# Shaping a minibinder against RuvB

The starting design is a 68-residue minibinder that meets its target with two helices and a strand. That target is the bacterial Holliday junction branch migration complex subunit RuvB.

Starting design: GPPTLRERLRDAIRILRDALRIVEKRGDNEDLAHGLERAIREVEEYLKRAKDEPNGKNILIEINVPPR

Target sequence: MVEEVLYPALEDFALDIVVGKGPAARSIRLDLPRFTLIGATTRTGLLTGPLRDRFGIAFRLDYYSPKELSQIIIRSARILNVDIDVEGALEIARRSRGTPRLANRLLRRVRDWAQVKGDGVIDEDCAAQALSFFEVDSLGLDSVDNRILELLCQQFAGRPVGLSTLSSALSEDPETLEDVYEPYLMQQGLLIRTPKGRQATDRAYDHLGLMRPTGKR

A model of the two together, with the target as the first chain:
Amino acid sequence: MVEEVLYPALEDFALDIVVGKGPAARSIRLDLPRFTLIGATTRTGLLTGPLRDRFGIAFRLDYYSPKELSQIIIRSARILNVDIDVEGALEIARRSRGTPRLANRLLRRVRDWAQVKGDGVIDEDCAAQALSFFEVDSLGLDSVDNRILELLCQQFAGRPVGLSTLSSALSEDPETLEDVYEPYLMQQGLLIRTPKGRQATDRAYDHLGLMRPTGKR
Amino acid sequence: GPPTLRERLRDAIRILRDALRIVEKRGDNEDLAHGLERAIREVEEYLKRAKDEPNGKNILIEINVPPR
């Protein structure tokens, strides 16, 4: 679900923050020409650069750093009565892809593992072992992420591959691949989009422990 | 008269808190709820240092929410 609302108020109306469907229930006064714009988006930024430059005061809340996510994990652990130290929280955070929802999901999995396989205390080693057991790798890639990279590196031998071809080979919706999986892979330098299609990088080969083929003819 | 910078920041915090209550009540967007909480903290910290100015500036609060 994409949550994006931009409604400039002409007089005393407030900016609405949309949660799924429906407008915010409250109108807040905005002065013209001085106004406050509040918005949330899943796209790259709410505004273009020139429009953003019209604002003298800006608060831009980007995706979460591992440090910020670790604070969320520690708070969630307290609510869940889970014994975790800072290093354990950071280990989970590093593999959470900047996403609080994933961070909390991974915390629950690591908790369950620690209770079964350990003493119920999550430190760095415990988190790393648990996440390895659940096949969440050191970059936070899941099985679909790694299958994308494997297809590009192995089955398609490093050739650029079109989105429809990947969609068919993975039995995944093309919008899901393009909007959910590819952005993180590109951010990590594992995949690039070229005019001829998607292509794995040298870093993807290194991640998978593969040698880039040099004699593919 | 026109509101001061500090009054406008307090109003923004109130709007963010109202939005957070709505999102928390619905329970359907954990990432947005965290984004709203973070926005509230950032604006509150700015408010602690802000001087009361009669000519406020246009204010942007932009919350980037991870896609699903």
């Amino acid at each position: 679900m994409v949550e994006e609302v931009l409604y400039p108020a002409l007089e005393d109306f407030a900016l609405d923050i949309v949660v799924g469907k429906g407008p915010a229930a409250r109108s807040i006064r905005l002065d013209l020409p001085r106004f406050t714009l509040i918005g949330a988006t899943t796209r790259t930024g709410l505004l273009t650069g020139p429009l953003r430059d019209r604002f003298g005061i800006a608060f831009r809340l980007d995706y979460y750093s591992p440090k910020e996510l670790s604070q969320i994990i520690i708070r969630s652990a307290r609510i869940l009565n889970v014994d975790i130290d800072v290093e354990g929280a950071l280990e989970i955070a590093r593999r959470s892809r900047g996403t609080p929802r994933l961070a909390n999901r991974l915390l629950r999995r690591v908790r369950d593992w620690a209770q079964v396989k350990g003493d119920g205390v999550i430190d760095e080693d415990c988190a790393a072992q648990a996440l390895s057991f659940f096949e969440v790798d050191s970059l936070g890639l899941d099985s679909v992420d790694n299958r994308i990279l494997e297809l590009l590196c192995q089955q398609f031998a490093g050739r650029p591959v079109g989105l429809s071809t990947l969609s068919s080979a993975l039995s995944e919706d093309p919008e899901t691949l393009e909007d959910v999986y590819e952005p993180y892979l590109m951010q990590q330098g594992l995949l690039i989009r070229t005019p001829k299609g998607r292509q794995a990088t040298d870093r993807a080969y290194d991640h998978l422990g593969l040698m880039r083929p040099t004699g593919k003819r | 008269g026109p509101p001061t910078l500090r009054e406008r920041l307090r109003d923004a915090i109130r709007i963010l808190r109202d939005a957070l209550r709505i999102v928390e009540k619905r329970g359907d967007n954990e990432d947005l709820a965290h984004g709203l909480e973070r926005a509230i903290r950032e604006v509150e910290e700015y408010l602690k240092r802000a001087k009361d100015e009669p000519n406020g500036k246009n204010i942007l609060i932009e919350i980037n929410v991870p896609p699903r």

The binder's strand, I59 to N64, forms backbone hydrogen bonds with two target segments, F35 to T41 and I57 to L61. Helix 1 rests against target R34, I38, I57 and F59, while helix 2 reaches from target R101 and N104 past Y64 to F59.

All structures here are computed, and every shift in binding is a prediction, not a measurement. Each variant makes substitutions in the binder and is compared with the template, the best design so far.

## Helix 2 and the strand

What does D31N do in helix 2?

Result: Predicted binding is stronger, and D31N enters the template. Asparagine keeps the hydrogen bond to the backbone of target R101, although packing against that residue is lost, as is packing between binder I59 and target F59. The contacts do not explain why the neutral amide is preferred.

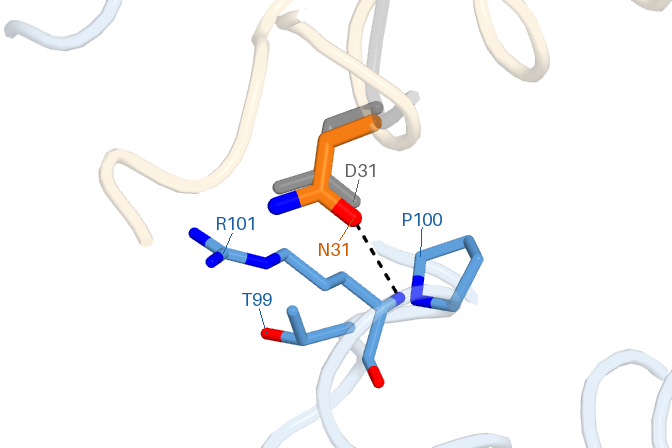
D31N beside target T99, P100 and R101, with the old side chain gray, the new one orange and the target's residues blue. Each close-up shows one of several predicted models, with close polar atoms joined by dashes; only those that persist from model to model count as bonds in the text.

How does I63V fare in the strand?

Result: This variant is a much poorer predicted binder. Like isoleucine, valine pairs with the backbone of target G39 and T41 and lies against A40. It is one carbon smaller and may fill the space less well, but no lost contact accounts for the drop.

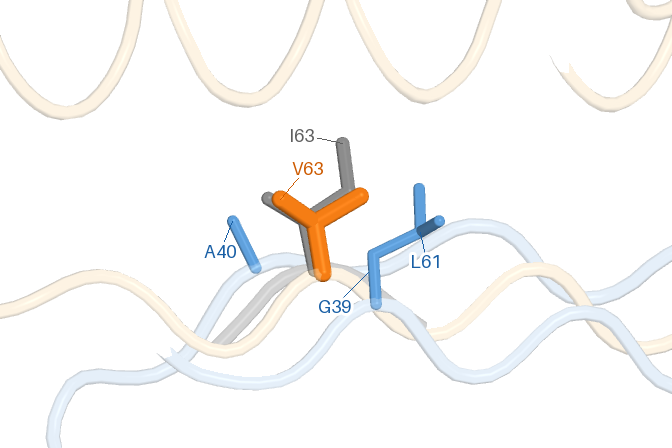
I63V with target G39, A40 and L61.

What follows from E30A in helix 2?

Result: Predicted binding is far weaker. Alanine still touches target R101 but cannot make glutamate's hydrogen bond to target N104. That bond, and perhaps a negative charge near the arginine, appears valuable.

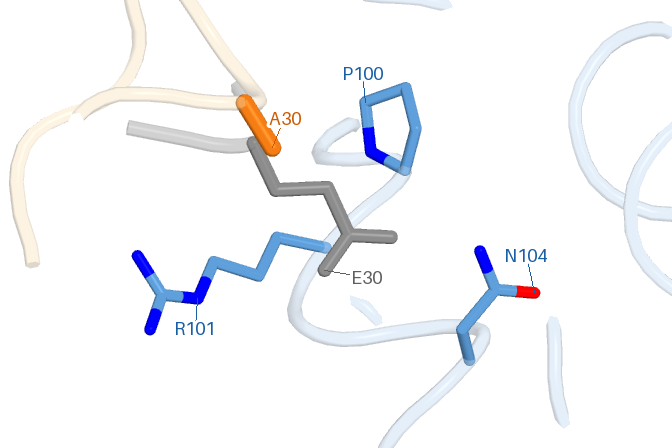
E30A near target P100, R101 and N104.

What about R6K+N55D+E62Q, in helix 1, the loop before the strand and the strand itself?

Result: The set is predicted to be deleterious. Binder position 6 has no lasting target contact either way, and D55 only grazes target R34, where N55 packed. Q62 keeps its backbone pairing but loses the salt bridges to target R52 and R60 and its contacts with target L46. New contacts from binder N58 and N64 do not compensate. The lost salt bridges are a plausible cause, though E62Q is not tested alone.

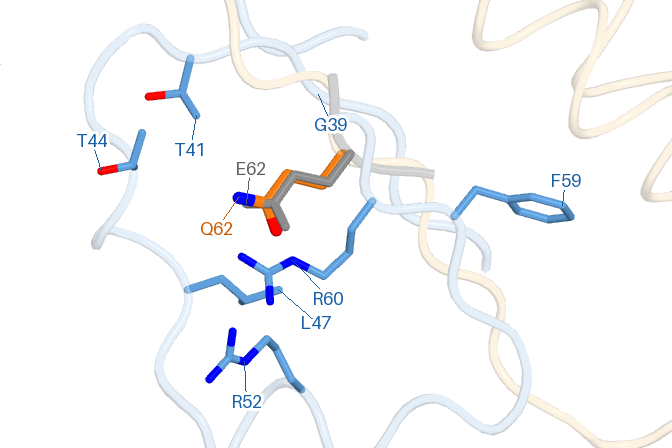
E62Q among target residues including L47, R52, F59 and R60.

Does I59L matter at the start of the strand?

Result: It is predicted to be about neutral, and the template keeps I59. Both residues pair with the backbone of target F35 and L37 and lean on T36 and I57, so either hydrophobic shape seems to fit.

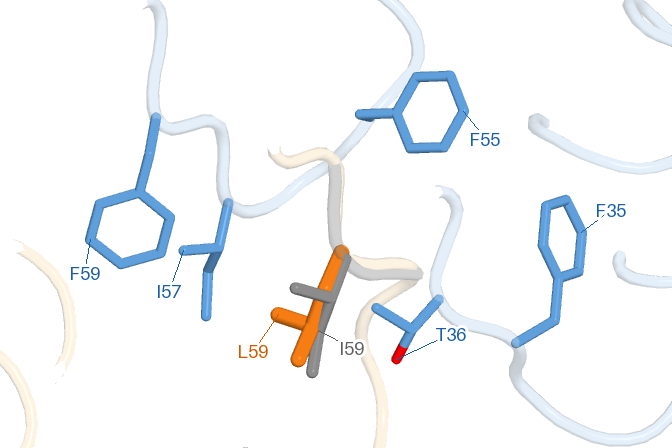
I59L with target F35, T36, F55, I57 and F59.

How does R38E+G56L+N64Y, spanning helix 2, loop and strand, compare?

Result: Predicted binding is weaker. Reversing the charge at binder position 38 trades a salt bridge with target E68 and a hydrogen bond to the backbone of target D62 for a bridge with target R75, which now also lies near the like-charged binder R41. Binder L56 gains a backbone hydrogen bond to target R34, and the new tyrosine spreads over target T42, R43, T44, D62 and Y63. Binder E42 and P66 lose some packing. The effects of these substitutions cannot be separated here.

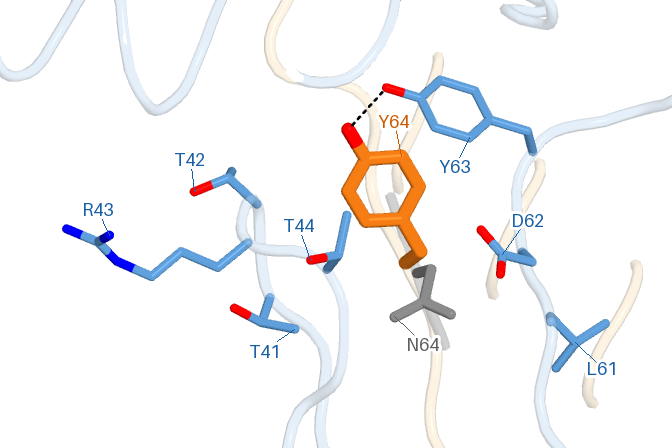
N64Y beside target T41 to T44 and L61 to Y63.

What does I63L do in the strand?

Result: The variant is a poorer predicted binder. Leucine retains the backbone pairing and the contact with target A40, and even reaches target L61, so the contacts leave the decline unexplained. Together with the valine result, this suggests that isoleucine's size and branching both matter.

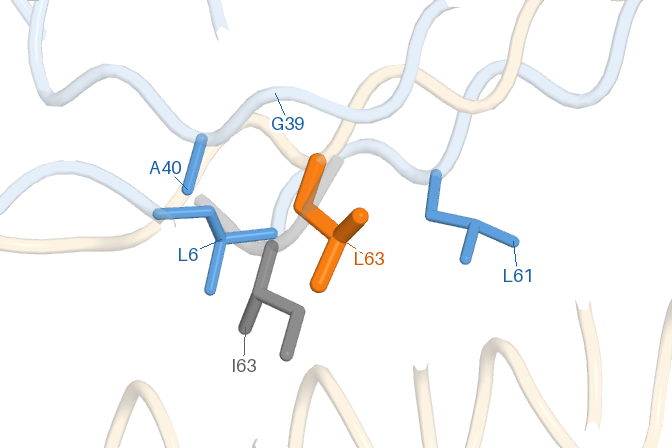
I63L with target L6, G39, A40 and L61.

## Helix 1, the loop and neighbouring surfaces

What happens with G56Y in the loop?

Result: The substitution is predicted to be deleterious. Tyrosine only brushes target R34, as glycine does. The loop may need glycine's backbone freedom, but the contacts offer no explanation.

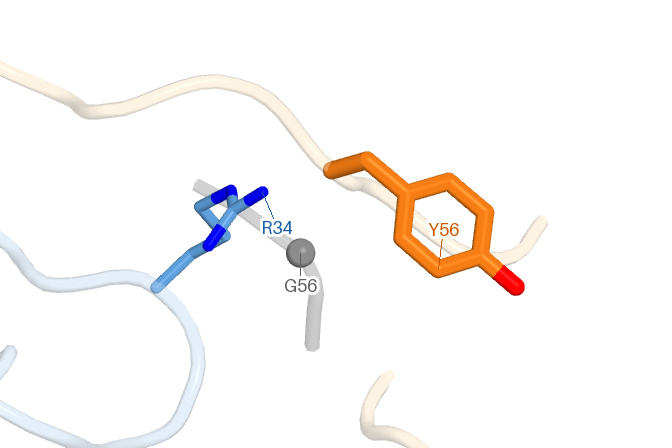
G56Y next to target R34.

How does R8V+E30R+I63W fare across both helices and the strand?

Result: Predicted binding is far weaker, and the binder cannot be placed reliably. In the template, R8 hydrogen-bonds to target F35 and T36, E30 to target N104, and I63 lies against target A40. Lost polar contacts, a positive charge near target R101 and an oversized ring could each contribute.

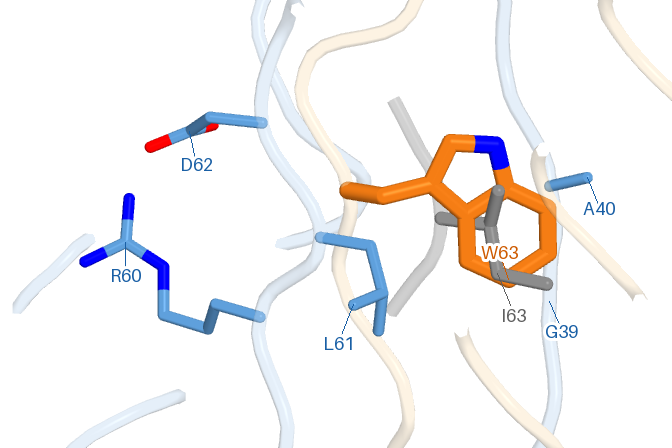
I63W, laid onto the earlier design's pose, with target G39, A40, R60, L61 and D62.

And L16R+E42A+N55H, in the two helices and the loop?

Result: This is a much poorer predicted binder, whose position on the target is uncertain. In the template, L16 lightly touches target I38, E42 rests on target L61 and N55 on target R34. A charge beside the hydrophobic I38 could be costly, but no single substitution can be blamed.

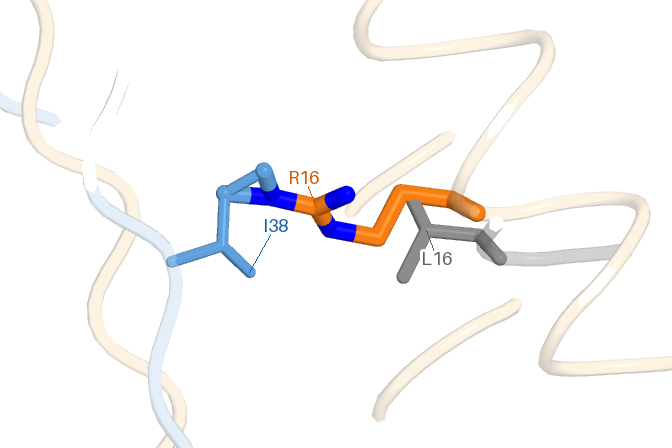
L16R beside target I38.

What does N64F do at the end of the strand?

Result: It is predicted to be beneficial and joins D31N in the template. Asparagine's hydrogen bond to target D62 goes, as does packing between binder L9 and target F59. The ring, however, covers target T42, R43, D62 and Y63 while the backbone stays paired with target L61. Broad packing seems to outweigh the polar bond. Tyrosine packed similarly in R38E+G56L+N64Y, so that variant may have suffered from its other substitutions or from the hydroxyl.

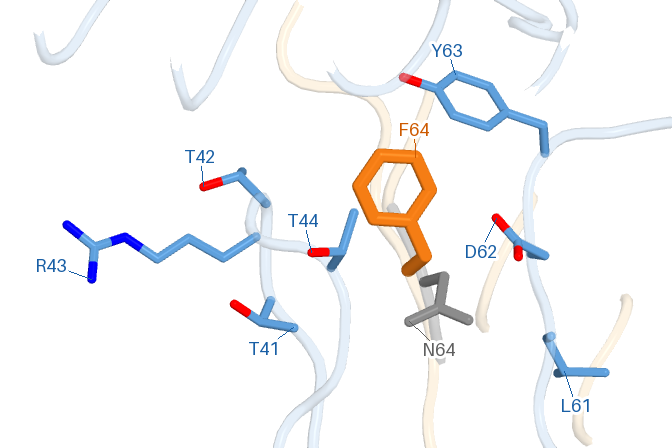
N64F with target T41 to T44 and L61 to Y63.

Does A12S matter in helix 1?

Result: Predicted binding is essentially unchanged, and A12 stays. Both small side chains only skim target T36 and I38, which probably leaves the added hydroxyl little to do.

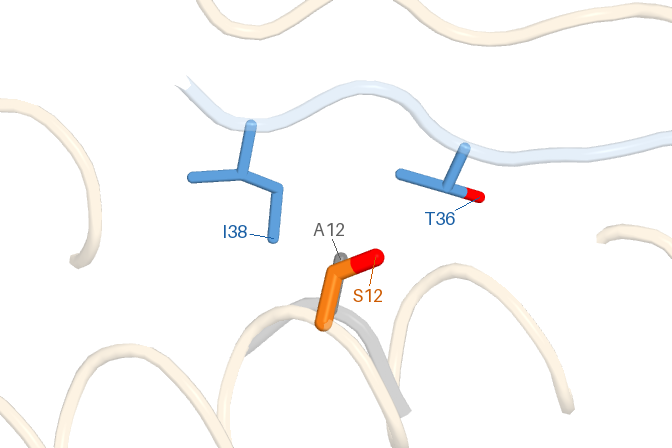
A12S near target T36 and I38.

## The helical faces and the strand entrance

What comes of I15T+H34Y+K57D, in helix 1, helix 2 and the loop?

Result: The variant is a better predicted binder, and all three substitutions enter the template. Binder T15 still meets target I38. Binder Y34 keeps histidine's contacts with target Y64, I72 and P100 and adds a hydrogen bond to target N104, while binder D57 touches target G56 as well as I57. Elsewhere, binder N31 now packs against target R101, and the backbone of binder G56 bonds to target R34. Tyrosine's longer polar reach may help, but the gain belongs to the set.

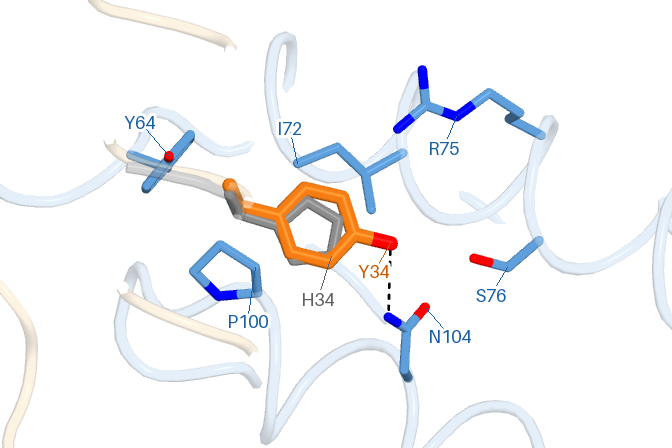
H34Y among target Y64, I72, R75, S76, P100 and N104.

How does L16Y fare in helix 1?

Result: Predicted binding is much weaker. Both side chains sit against target I38, so the contacts do not reveal why. A larger, more polar residue may fit this hydrophobic spot badly, a reading also consistent with the variant containing L16R.

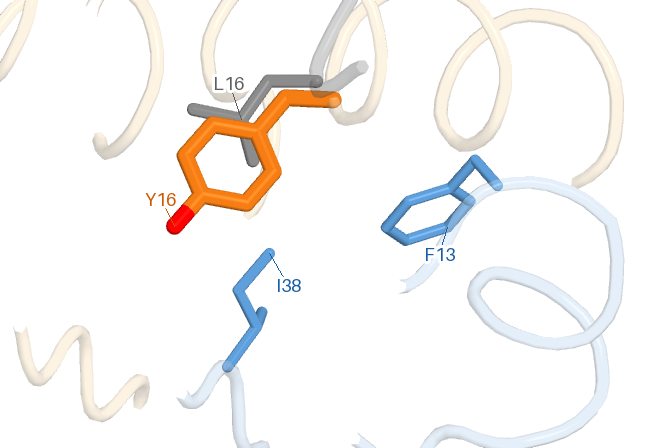
L16Y with target F13 and I38.

What about E30N+L60W+R68K, in helix 2, the strand and the tail?

Result: The combination is predicted to be strongly deleterious. Binder N30 loses hold of target R101 and N104. Binder W60 stays paired but exchanges packing on target L37 for L47, and binder E62 loses its salt bridge to target R52. Binder K68 gives up arginine's bridge to target D142 and its packing against target V180 and Y181. The loss at position 30 echoes E30A, although any of these changes may contribute.

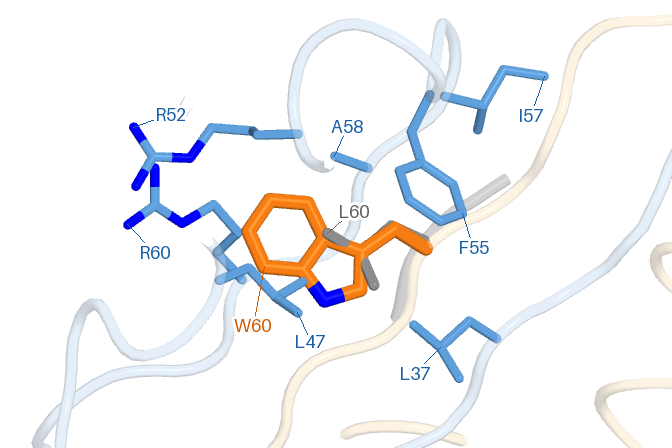
L60W among target residues including L37, L47, R52 and F55.

What does N58I do just before the strand?

Result: Predicted binding is weaker. Isoleucine preserves the backbone pairing and the packing against target F35 and F55, but its side chain cannot hydrogen-bond to the backbone of F35. Nearby binder G56, D57 and L60 also lose contacts, despite gains at binder P3 and L32. The amide probably helps anchor this loop.

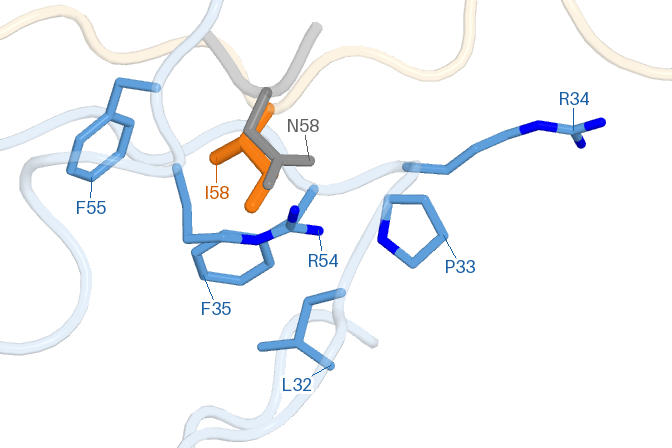
N58I near target L32 to F35, R54 and F55.

How does Y34V compare in helix 2?

Result: It gives a poorer predicted binder. Valine touches target Y64 and P100 but loses the contact with target I72 and the hydrogen bonds to target Y64 and N104. Binder N31 also stops packing against target R101. Valine appears too short to span this site.

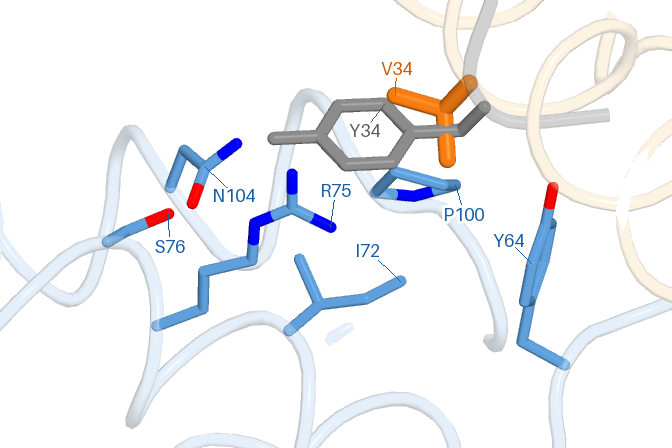
Y34V with target Y64, I72, R75, S76, P100 and N104.

## The whole interface

The best design carries I15T+D31N+H34Y+K57D+N64F. Its predicted binding is far stronger than that of the starting design, and its interface is modelled with confidence.

Final design: GPPTLRERLRDAIRTLRDALRIVEKRGDNENLAYGLERAIREVEEYLKRAKDEPNGDNILIEIFVPPR

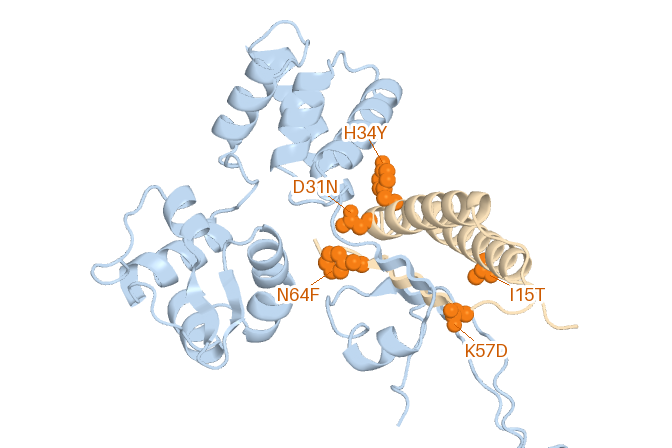
The final complex, with the target pale blue, the binder pale orange and the side chains that differ from the start as orange spheres.

The predictions favor a binder strand paired with RuvB on both sides, with isoleucine at 63 and phenylalanine at 64. Position 59 accepts isoleucine or leucine. Keeping binder L60 and E62 looks prudent, although they are changed only in combinations, as are R8, R38 and R68.

On helix 2, the predictions favor glutamate at 30 near target R101 and N104, a neutral amide at 31, and a ring at 34 that reaches target I72, with tyrosine doing well alongside binder T15 and D57. Elsewhere in the binder they favor leucine at 16, glycine at 56 and asparagine at 58, and tolerate alanine or serine at 12. They argue against removing the acid at 30, shortening 34 to valine, adding bulk at 16 or 56, making 58 hydrophobic, or reshaping 63 even conservatively.